The binder, an antibody Fv, covers one face of a helix, the loop that follows it and some residues nearer the C-terminus of a DUF2267 domain-containing protein from an unclassified Bradyrhizobium. All structures and outcomes here are computed, and none has been confirmed by experiment.

Target: MGSSAVPAFESTFQTTHVWLKEIEQDAGFDAQLSWHVLGVILRAIRDRLPLGLAAHLGSQLPLLVRGIYYDQFRPSELPGHARTLDEFLKTMEPEMRFTKTVDSKDALRAVFHVLSRHLTSGQAANVREALPEEVRALWDDPAPAGRA

Starting design: VH: QVQLTESGPGLVAPSQSLSITCTVSGFSRTRFAVHWVRQPPGKGLEWLVVIWLSDSTKYNSALKSRLSISKDNSKSQVFLKMNSLQTDDTAMYYCARDGNFGYWGQGTTLTVSS VL: DIELTQSPATLSVTPGDSVSLSCRASQSIINDLHWYQQKSHESPRLLIKYATESLSGIPSRFSGSGSGTDFTLSINSVETEDFGMYFCQQNFDTPLTFGGGTKLEIK

Backbone model:
């Protein structure tokens, strides 16, 4: 693709590419699966956050990523009710059935790593602290096995 | 420790088909993409194909008509098949994981000669 | 296809010298550029990932810099075990491509 008269188009494509490649490396997903997983997990996080924090998180996402983050957003229903990891994972289940080979915990770890690398440290901490304890524990986990 | 080991026929006649195998040992084999890369003698590296966890694949378009990749997760094996071999397919063939290749096999030599 | 041009093709140095190897991409690849060392009869060894990221087990004298289209691998105080071929590689888009290499040899 050549240069665009609107530089923001190229910029968001390039930054979104970096996010997807980081998920590919952490979880072994191809680009299409990484894009799907990123959207599903970001929306699950969004729906568990207080509204103000959900808006702050959105402001730090690349433009294309922000688009899938706000897809089907119902702010009057925030925050969601999931209190355990199992309950949290269940909110993602309808959208994850396309991906029968995906371990949802590994997918969560990969997205949390991407967020940690790209959000400000304060915003990452605020989002992390707002999640249920068992979900937060995945944020603190080391990278997936097989890394040097 | 993840280890990758290639095995193949060594010497093949022109116009024949190749099947080479990447055997993965060590930690979980289901968690990574596997690539094939080749290196002709004294020359640079050429990427051939990748297979991801989802069985999705991408091929180097210059070779796509002659290549296929598949895997058997129960045996931790990835297979590269190449048809219509020519003498310029002579190279060391490597399997490697991910796309910033931190793990490489030792390679297997293919010689295409009459 | 994204073309990677490495220069120089050959770099002759004395142990203890500091050197820089260049890799130029035909289009922006952001930071999706990786560096490898290959010694005779061995598989390539990953030295630097994502242009600048150090790896466990790689001596600290190896470092990477650059972004976009221009990338550099630096070796501070070359040691005798550092002689061999060095390749850059991009993972920004398929097909994945490698540079032609720089041979680091003893003067």
């Amino acid at each position: 693709m050549g240069s665009s008269a609107v530089p923001a188009f190229e910029s968001t494509f390039q930054t979104t590419h970096v996010w997807l490649k980081e998920i590919e490396q952490d979880a072994g997903f191809d680009a299409q699966l990484s894009w799907h997983v990123l959207g599903v997990i970001l929306r699950a996080i969004r729906d568990r956050l207080p509204l103000g924090l959900a808006a702050h998180l959105g402001s730090q996402l690349p433009l294309l990523v922000r688009g899938i983050y706000y897809d089907q957003f119902r702010p009057s229903e925030l925050p969601g009710h999931a209190r355990t990891l199992d309950e949290f994972l269940k909110t993602m289940e309808p959208e994850m059935r396309f991906t029968k080979t995906v371990d949802s915990k590994d997918a969560l770890r990969a997205v949390f790593h991407v967020l940690s690398r790209h959000l400000t440290s304060g915003q990452a901490a605020n989002v992390r602290e707002a999640l249920p304890e068992e979900v937060r524990a995945l944020w603190d986990d080391p990278a997936p096995a097989g890394r040097a | 420790q993840v280890q990758l080991t290639e095995s193949g026929p060594g010497l093949v006649a022109p116009s024949q088909s190749l099947s080479i195998t990447c055997t993965v040992s060590g930690f979980s084999r289901t968690r990574f993409a596997v690539h094939w890369v080749r290196q002709p003698p004294g020359k640079g590296l050429e990427w051939l194909v990748v297979i991801w966890l989802s069985d999705s694949t991408k091929y180097n378009s210059a070779l796509k008509s002659r290549l296929s990749i598949s895997k058997d997760n129960s045996k931790s094996q990835v297979f590269l098949k190449m048809n219509s071999l020519q003498t310029d397919d002579t190279a060391m063939y490597y399997c490697a994981r991910d796309g910033n290749f931190g793990y490489w096999g030792q390679g297997t030599t293919l010689t295409v000669s009459s | 296809d994204i073309e990677l041009t490495q220069s120089p093709a050959t770099l002759s140095v004395t142990p203890g010298d500091s050197v820089s190897l260049s890799c130029r991409a035909s289009q922006s690849i952001i930071n999706d550029l990786h560096w490898y060392q290959q010694k005779s009869h061995e598989s390539p060894r990953l030295l630097i990932k994502y242009a600048t990221e150090s790896l466990s087990g790689i001596p600290s004298r190896f470092s990477g810099s650059g972004s976009g289209t221009d990338f550099t691998l630096s070796i501070n105080s070359v040691e005798t075990e550092d002689f061999g071929m060095y390749f850059c590689q991009q993972n920004f888009d398929t097909p994945l491509t490698f540079g032609g290499g720089t041979k680091l040899e003893i003067k």

H: and L: mark the binder's heavy and light chains, and residues without a prefix are the target's. Numbering is sequential along each chain. At the start, the light chain meets Q14, H17 and K21 on the helix, while CDR-H2 lies against loop residues G28 to D30.

## Variant 1: H:D98N

The predicted consequence of H:D98N is greatly strengthened binding. In CDR-H3, the aspartate only rests against Q25. Asparagine keeps that contact and hydrogen-bonds to the backbone of Q25 and D26, probably because its amide can donate to carbonyls where a carboxylate cannot. The pose shifts, bringing H:A33 against G28 and letting L:D32 and L:H34 bond to Q25. This becomes the current lead.

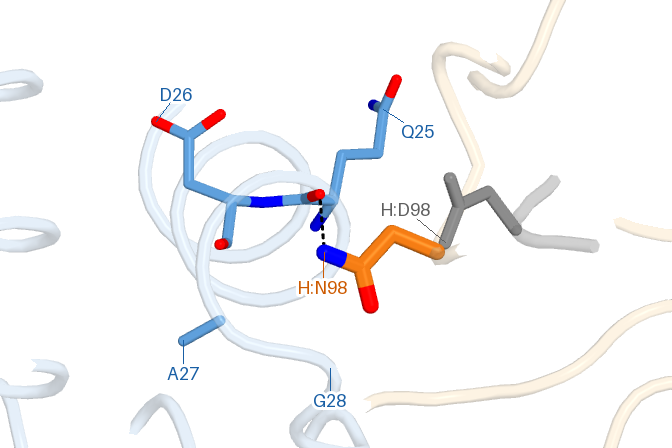
H:D98N beside Q25 to G28, with the old side chain gray, the new one orange and target residues blue. Only one of the repeated predictions is pictured each time, with dashes for its possible hydrogen bonds; a bond that most other predictions lack is treated as absent in the text.

## Variant 2: L:D32Y

Modelled binding after L:D32Y deteriorates sharply. The CDR-L1 aspartate hydrogen-bonds to Q25, whereas the tyrosine variant yields no reliable pose. The ring may be too bulky, but there are no contacts to confirm that.

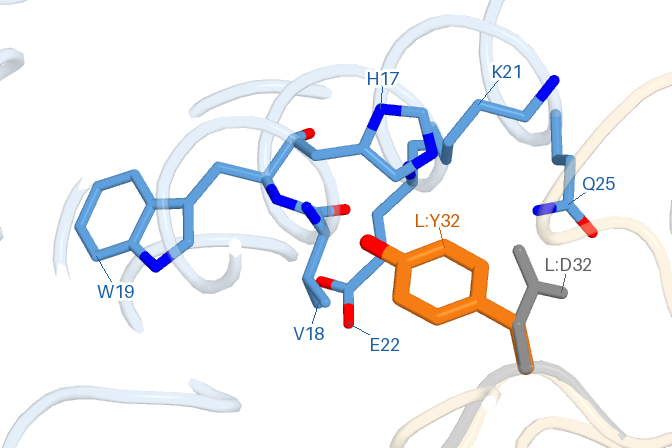
L:D32Y, overlaid on the earlier pose, near V18, K21, E22 and Q25.

## Variant 3: H:G99T and L:F92V

For the variant with H:G99T and L:F92V, predicted affinity declines steeply. In CDR-H3, glycine grazes Q25, while threonine presses against K21 and E24. In CDR-L3, valine gives up most of the phenylalanine's packing on H17, along with its backbone hydrogen bond. The binder shifts and loses contacts with D26, G28 and D30. Either replacement could be responsible.

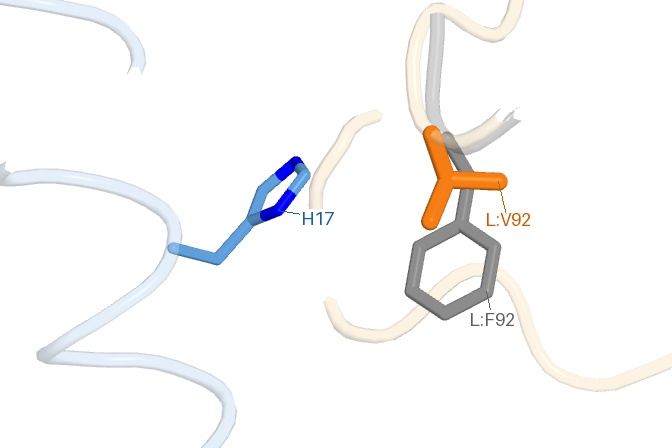
L:F92V beside H17, with the old binder overlaid on the new pose.

## Variant 4: L:H34Q

With the current lead as the baseline, L:H34Q greatly lowers predicted affinity. The CDR-L1 histidine hydrogen-bonds to Q25, but glutamine finds no lasting partner on the target. Both can form such bonds, so the rigid ring may be what holds the polar group in position.

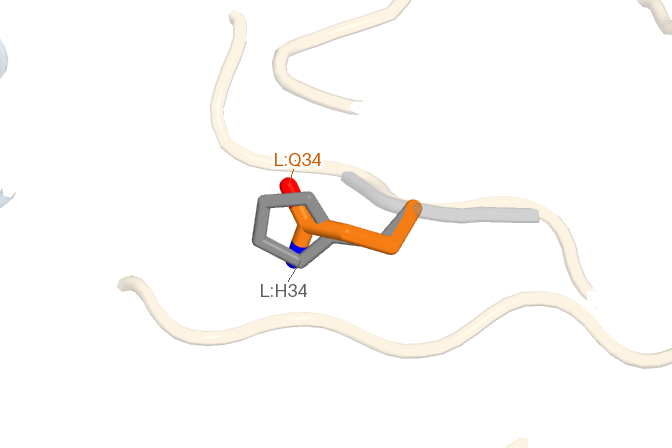
L:H34Q, with the old binder overlaid on the new pose and no target residue close enough to draw.

## Variant 5: L:Y50F

L:Y50F is predicted to preserve binding. This CDR-L2 ring still lies against E22, Q25 and R117, but without its hydroxyl it loses a hydrogen bond to D26. H:N100 and L:K49 engage D26 instead, which may compensate. The current lead keeps tyrosine.

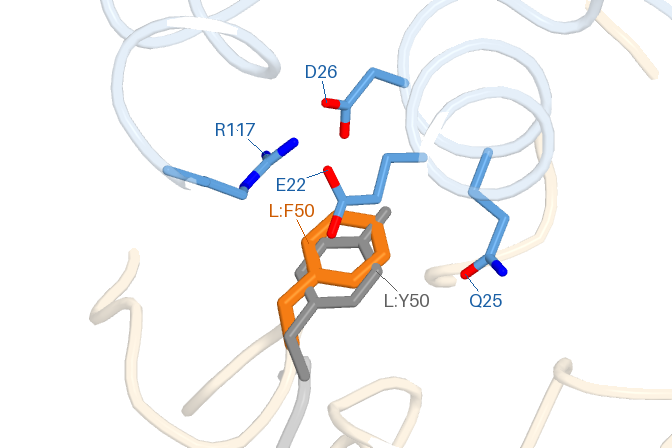
L:Y50F among E22, Q25, D26 and R117.

## Variant 6: H:A33T

After H:A33T, computed binding deteriorates severely. The CDR-H1 alanine sits against G28, and with threonine no dependable pose emerges. Glycine allows a very close approach, which plausibly leaves no room for a branched side chain.

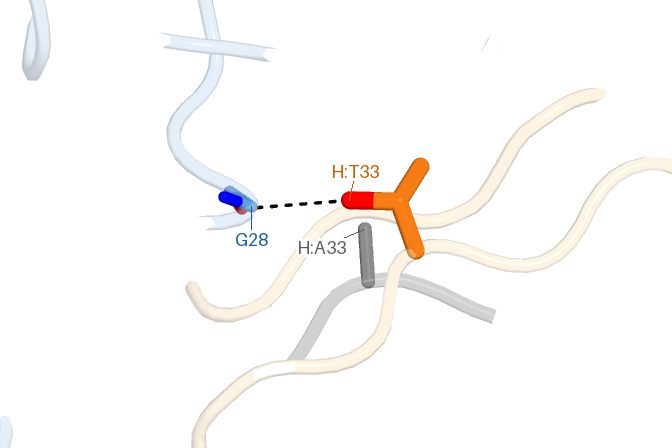
H:A33T next to G28.

## Variant 7: H:L53Y and H:Y103F

For the H:L53Y and H:Y103F variant, predicted affinity declines. In CDR-H2, tyrosine keeps the backbone bond to G28 but loses the leucine's packing on F29. In CDR-H3, phenylalanine loses the tyrosine's packing on G146 and R147 and its hydrogen bond to the R147 backbone. The pose also shifts, and the two replacements' effects cannot be separated.

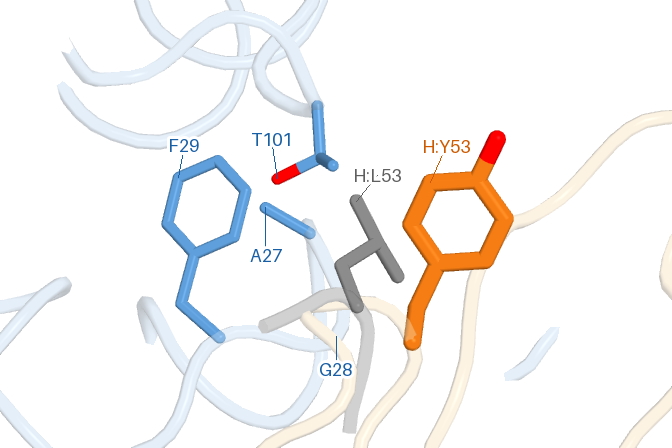
H:L53Y near A27, G28, F29 and T101.

## Variant 8: L:E53I

Relative to the current lead, L:E53I lowers modelled affinity by a wide margin. The CDR-L2 glutamate forms a salt bridge with R117, while isoleucine makes no consistent contact. The binder moves and sheds contacts with D26, G28 and D30, suggesting that the charge pair helps position the whole Fv.

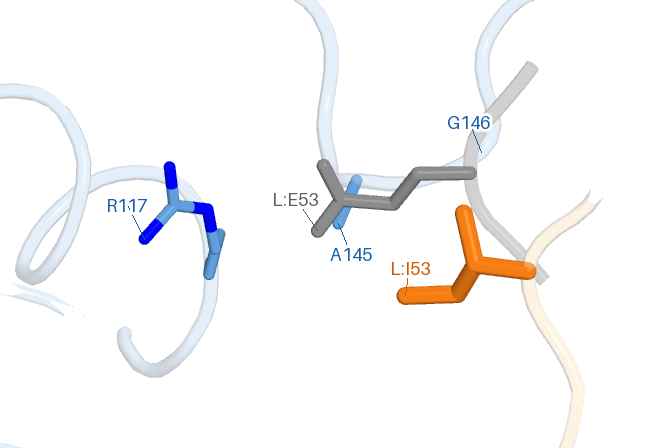
L:E53I near R117, A145 and G146.

## Variant 9: L:D32N

The predicted consequence of L:D32N is much weaker binding. The hydrogen bond to Q25 disappears, and in a shifted pose the asparagine merely brushes F98. L:I30 also leaves Q14. The contacts do not explain why so conservative a replacement costs so much.

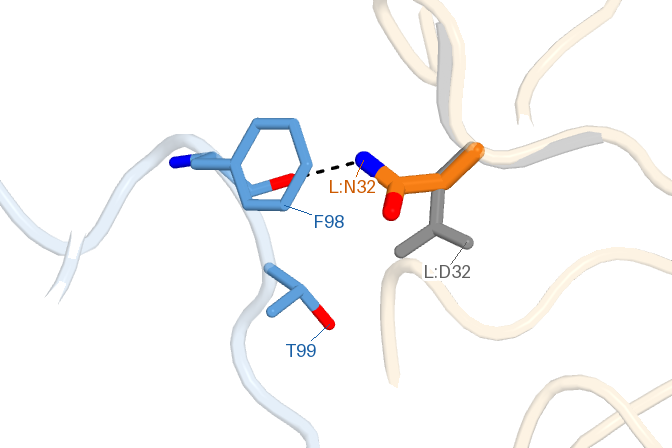
L:D32N near F98 and T99, with the old binder overlaid on the new pose.

## Variant 10: H:N98K and L:N91F

Predicted binding after H:N98K and L:N91F deteriorates. The binder adopts a different pose, in which lysine lacks the asparagine's bonds to the Q25 and D26 backbone and sits near the like charge of R117. In CDR-L3, phenylalanine packs against K21 and Q25 but keeps only the backbone bond to K21. Both lost bonds and repulsion could contribute.

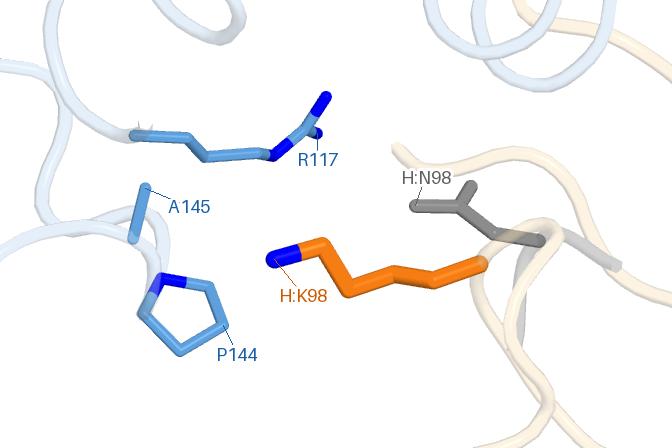
H:N98K near R117, P144 and A145, with the old binder overlaid on the new pose.

## Variant 11: L:D32L

For the L:D32L variant, predicted affinity improves. Leucine trades the hydrogen bond to Q25 for packing against V18 and K21. Given the results with tyrosine and asparagine, a medium-sized aliphatic group seems to suit the valine and the lysine's hydrocarbon stem. H:N98 gains a bond to the G28 backbone and H:N100 one to D26, though L:I30 leaves Q14. This becomes the current lead.

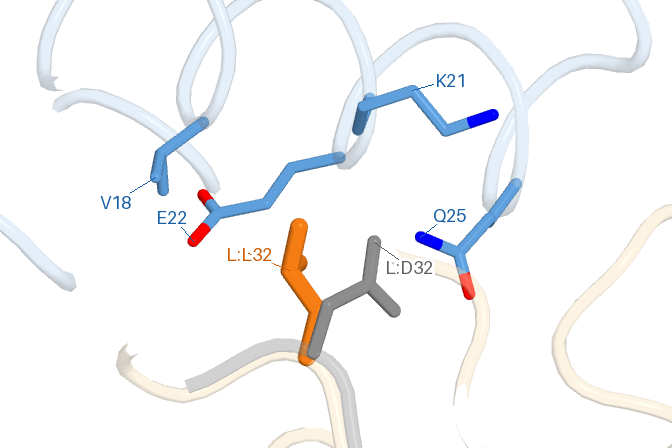
L:D32L beside V18, K21, E22 and Q25.

## Variant 12: L:N91Y

Against the current lead, L:N91Y sharply lowers computed affinity. Asparagine hydrogen-bonds to both K21 and Q25, whereas tyrosine only leans on Q25. The pose shifts, pulling H:W52 off F29 and D30. As with the earlier phenylalanine, a ring seems a poor substitute for the compact amide.

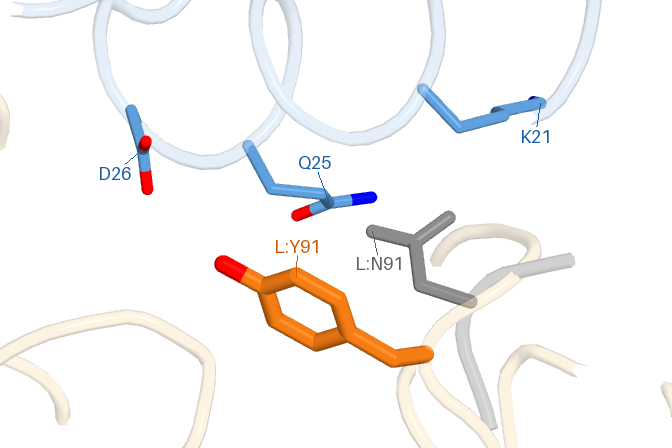
L:N91Y near K21, Q25 and D26.

## Variant 13: H:W52Y and H:L53V

Together, H:W52Y and H:L53V are predicted to strengthen binding. In CDR-H2, tyrosine keeps the tryptophan's packing on F29 and D30, gives up G28 and reaches E24 with a new hydrogen bond. Valine retains the backbone bond to G28 and packing on F29 and T101, while exchanging contact with V102 for G28. The E24 bond is a plausible source of the gain, but neither replacement is tested alone. Both enter the current lead.

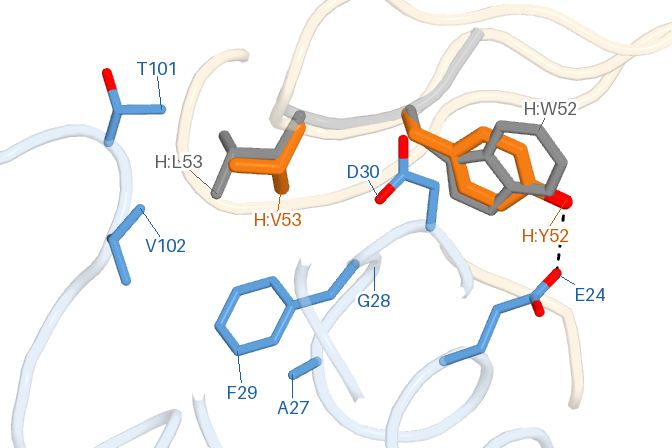
H:W52Y and H:L53V near E24, G28, F29, D30 and T101.

## Variant 14: H:S54N and L:F92L

Modelled binding after H:S54N and L:F92L remains comparable. The CDR-H2 asparagine keeps the serine's hydrogen bond to D30, adds one to its backbone and packs against D30 and L33. Leucine keeps the backbone bond to H17 but loses the ring's packing. Gain and loss may cancel, and neither replacement is carried forward.

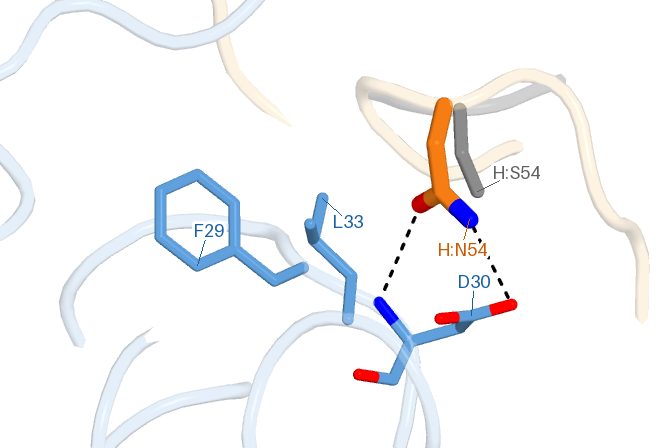
H:S54N beside F29, D30 and L33.

## Variant 15: H:Y52I and L:Y50N

With H:Y52I and L:Y50N, predicted affinity declines heavily. Isoleucine still touches F29 and D30 but loses E24. Asparagine exchanges the tyrosine's broad contact with E22, Q25, D26 and R117 for a hydrogen bond to Q25. H:S54 and H:S56 also release D30. The loss of either ring could account for the decline.

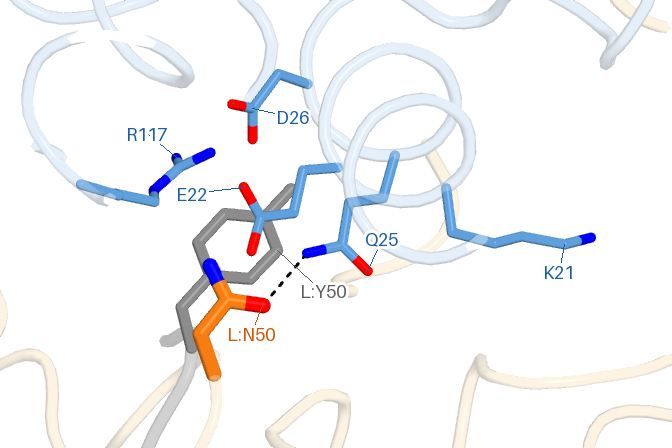
L:Y50N near E22, Q25, D26 and R117.

## Variant 16: L:Y50K

Compared with the current lead, L:Y50K lowers predicted affinity. Lysine forms a salt bridge with E22, but it loses the ring's packing and brings a positive charge close to R117. H:N98 also loses its bonds to D26 and G28. Since phenylalanine is tolerated here, the ring appears to be worth more than the salt bridge.

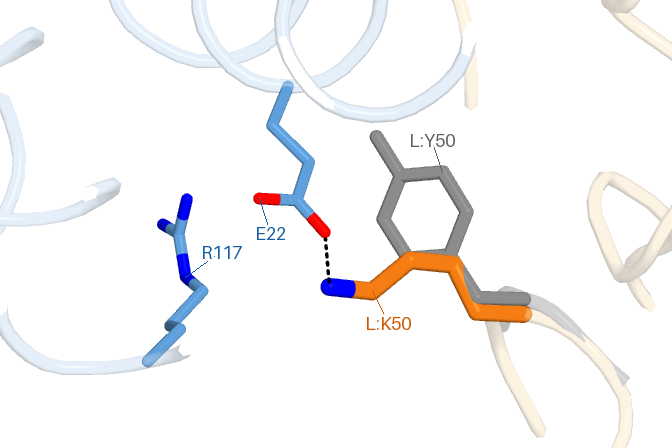
L:Y50K between E22 and R117, with the old binder overlaid on the new pose.

## What the target favors

The best design is variant 13, which carries H:W52Y, H:L53V, H:D98N and L:D32L. Its interface is modelled with confidence, and it is predicted to bind far better than the starting design.

Final design: VH: QVQLTESGPGLVAPSQSLSITCTVSGFSRTRFAVHWVRQPPGKGLEWLVVIYVSDSTKYNSALKSRLSISKDNSKSQVFLKMNSLQTDDTAMYYCARNGNFGYWGQGTTLTVSS VL: DIELTQSPATLSVTPGDSVSLSCRASQSIINLLHWYQQKSHESPRLLIKYATESLSGIPSRFSGSGSGTDFTLSINSVETEDFGMYFCQQNFDTPLTFGGGTKLEIK

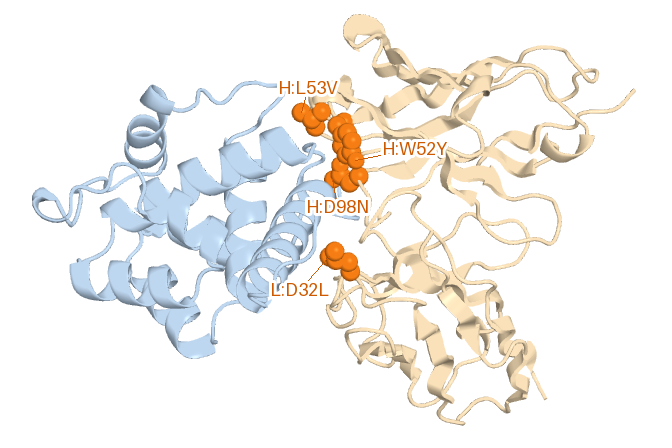
The final complex, with the target pale blue, the binder pale orange and side chains that differ from the start as orange spheres.

The predictions favor compact polar groups around the end of the helix: an amide at H:98 for the D26 and G28 backbone, histidine at L:34 for Q25, and asparagine at L:91 for K21 and Q25. Leucine at L:32 suits the nonpolar patch on V18 and K21. Around R117, they favor an aromatic ring at L:50 and an acid at L:53. Along the loop, they favor alanine at H:33, tyrosine at H:52 paired with valine at H:53, and small hydrogen-bond donors facing D30.

They disfavor extra bulk at H:33, tyrosine at L:32 or L:91, and asparagine at L:32. Glutamine at L:34, a new positive charge beside R117 and loss of the R117 salt bridge are also best avoided.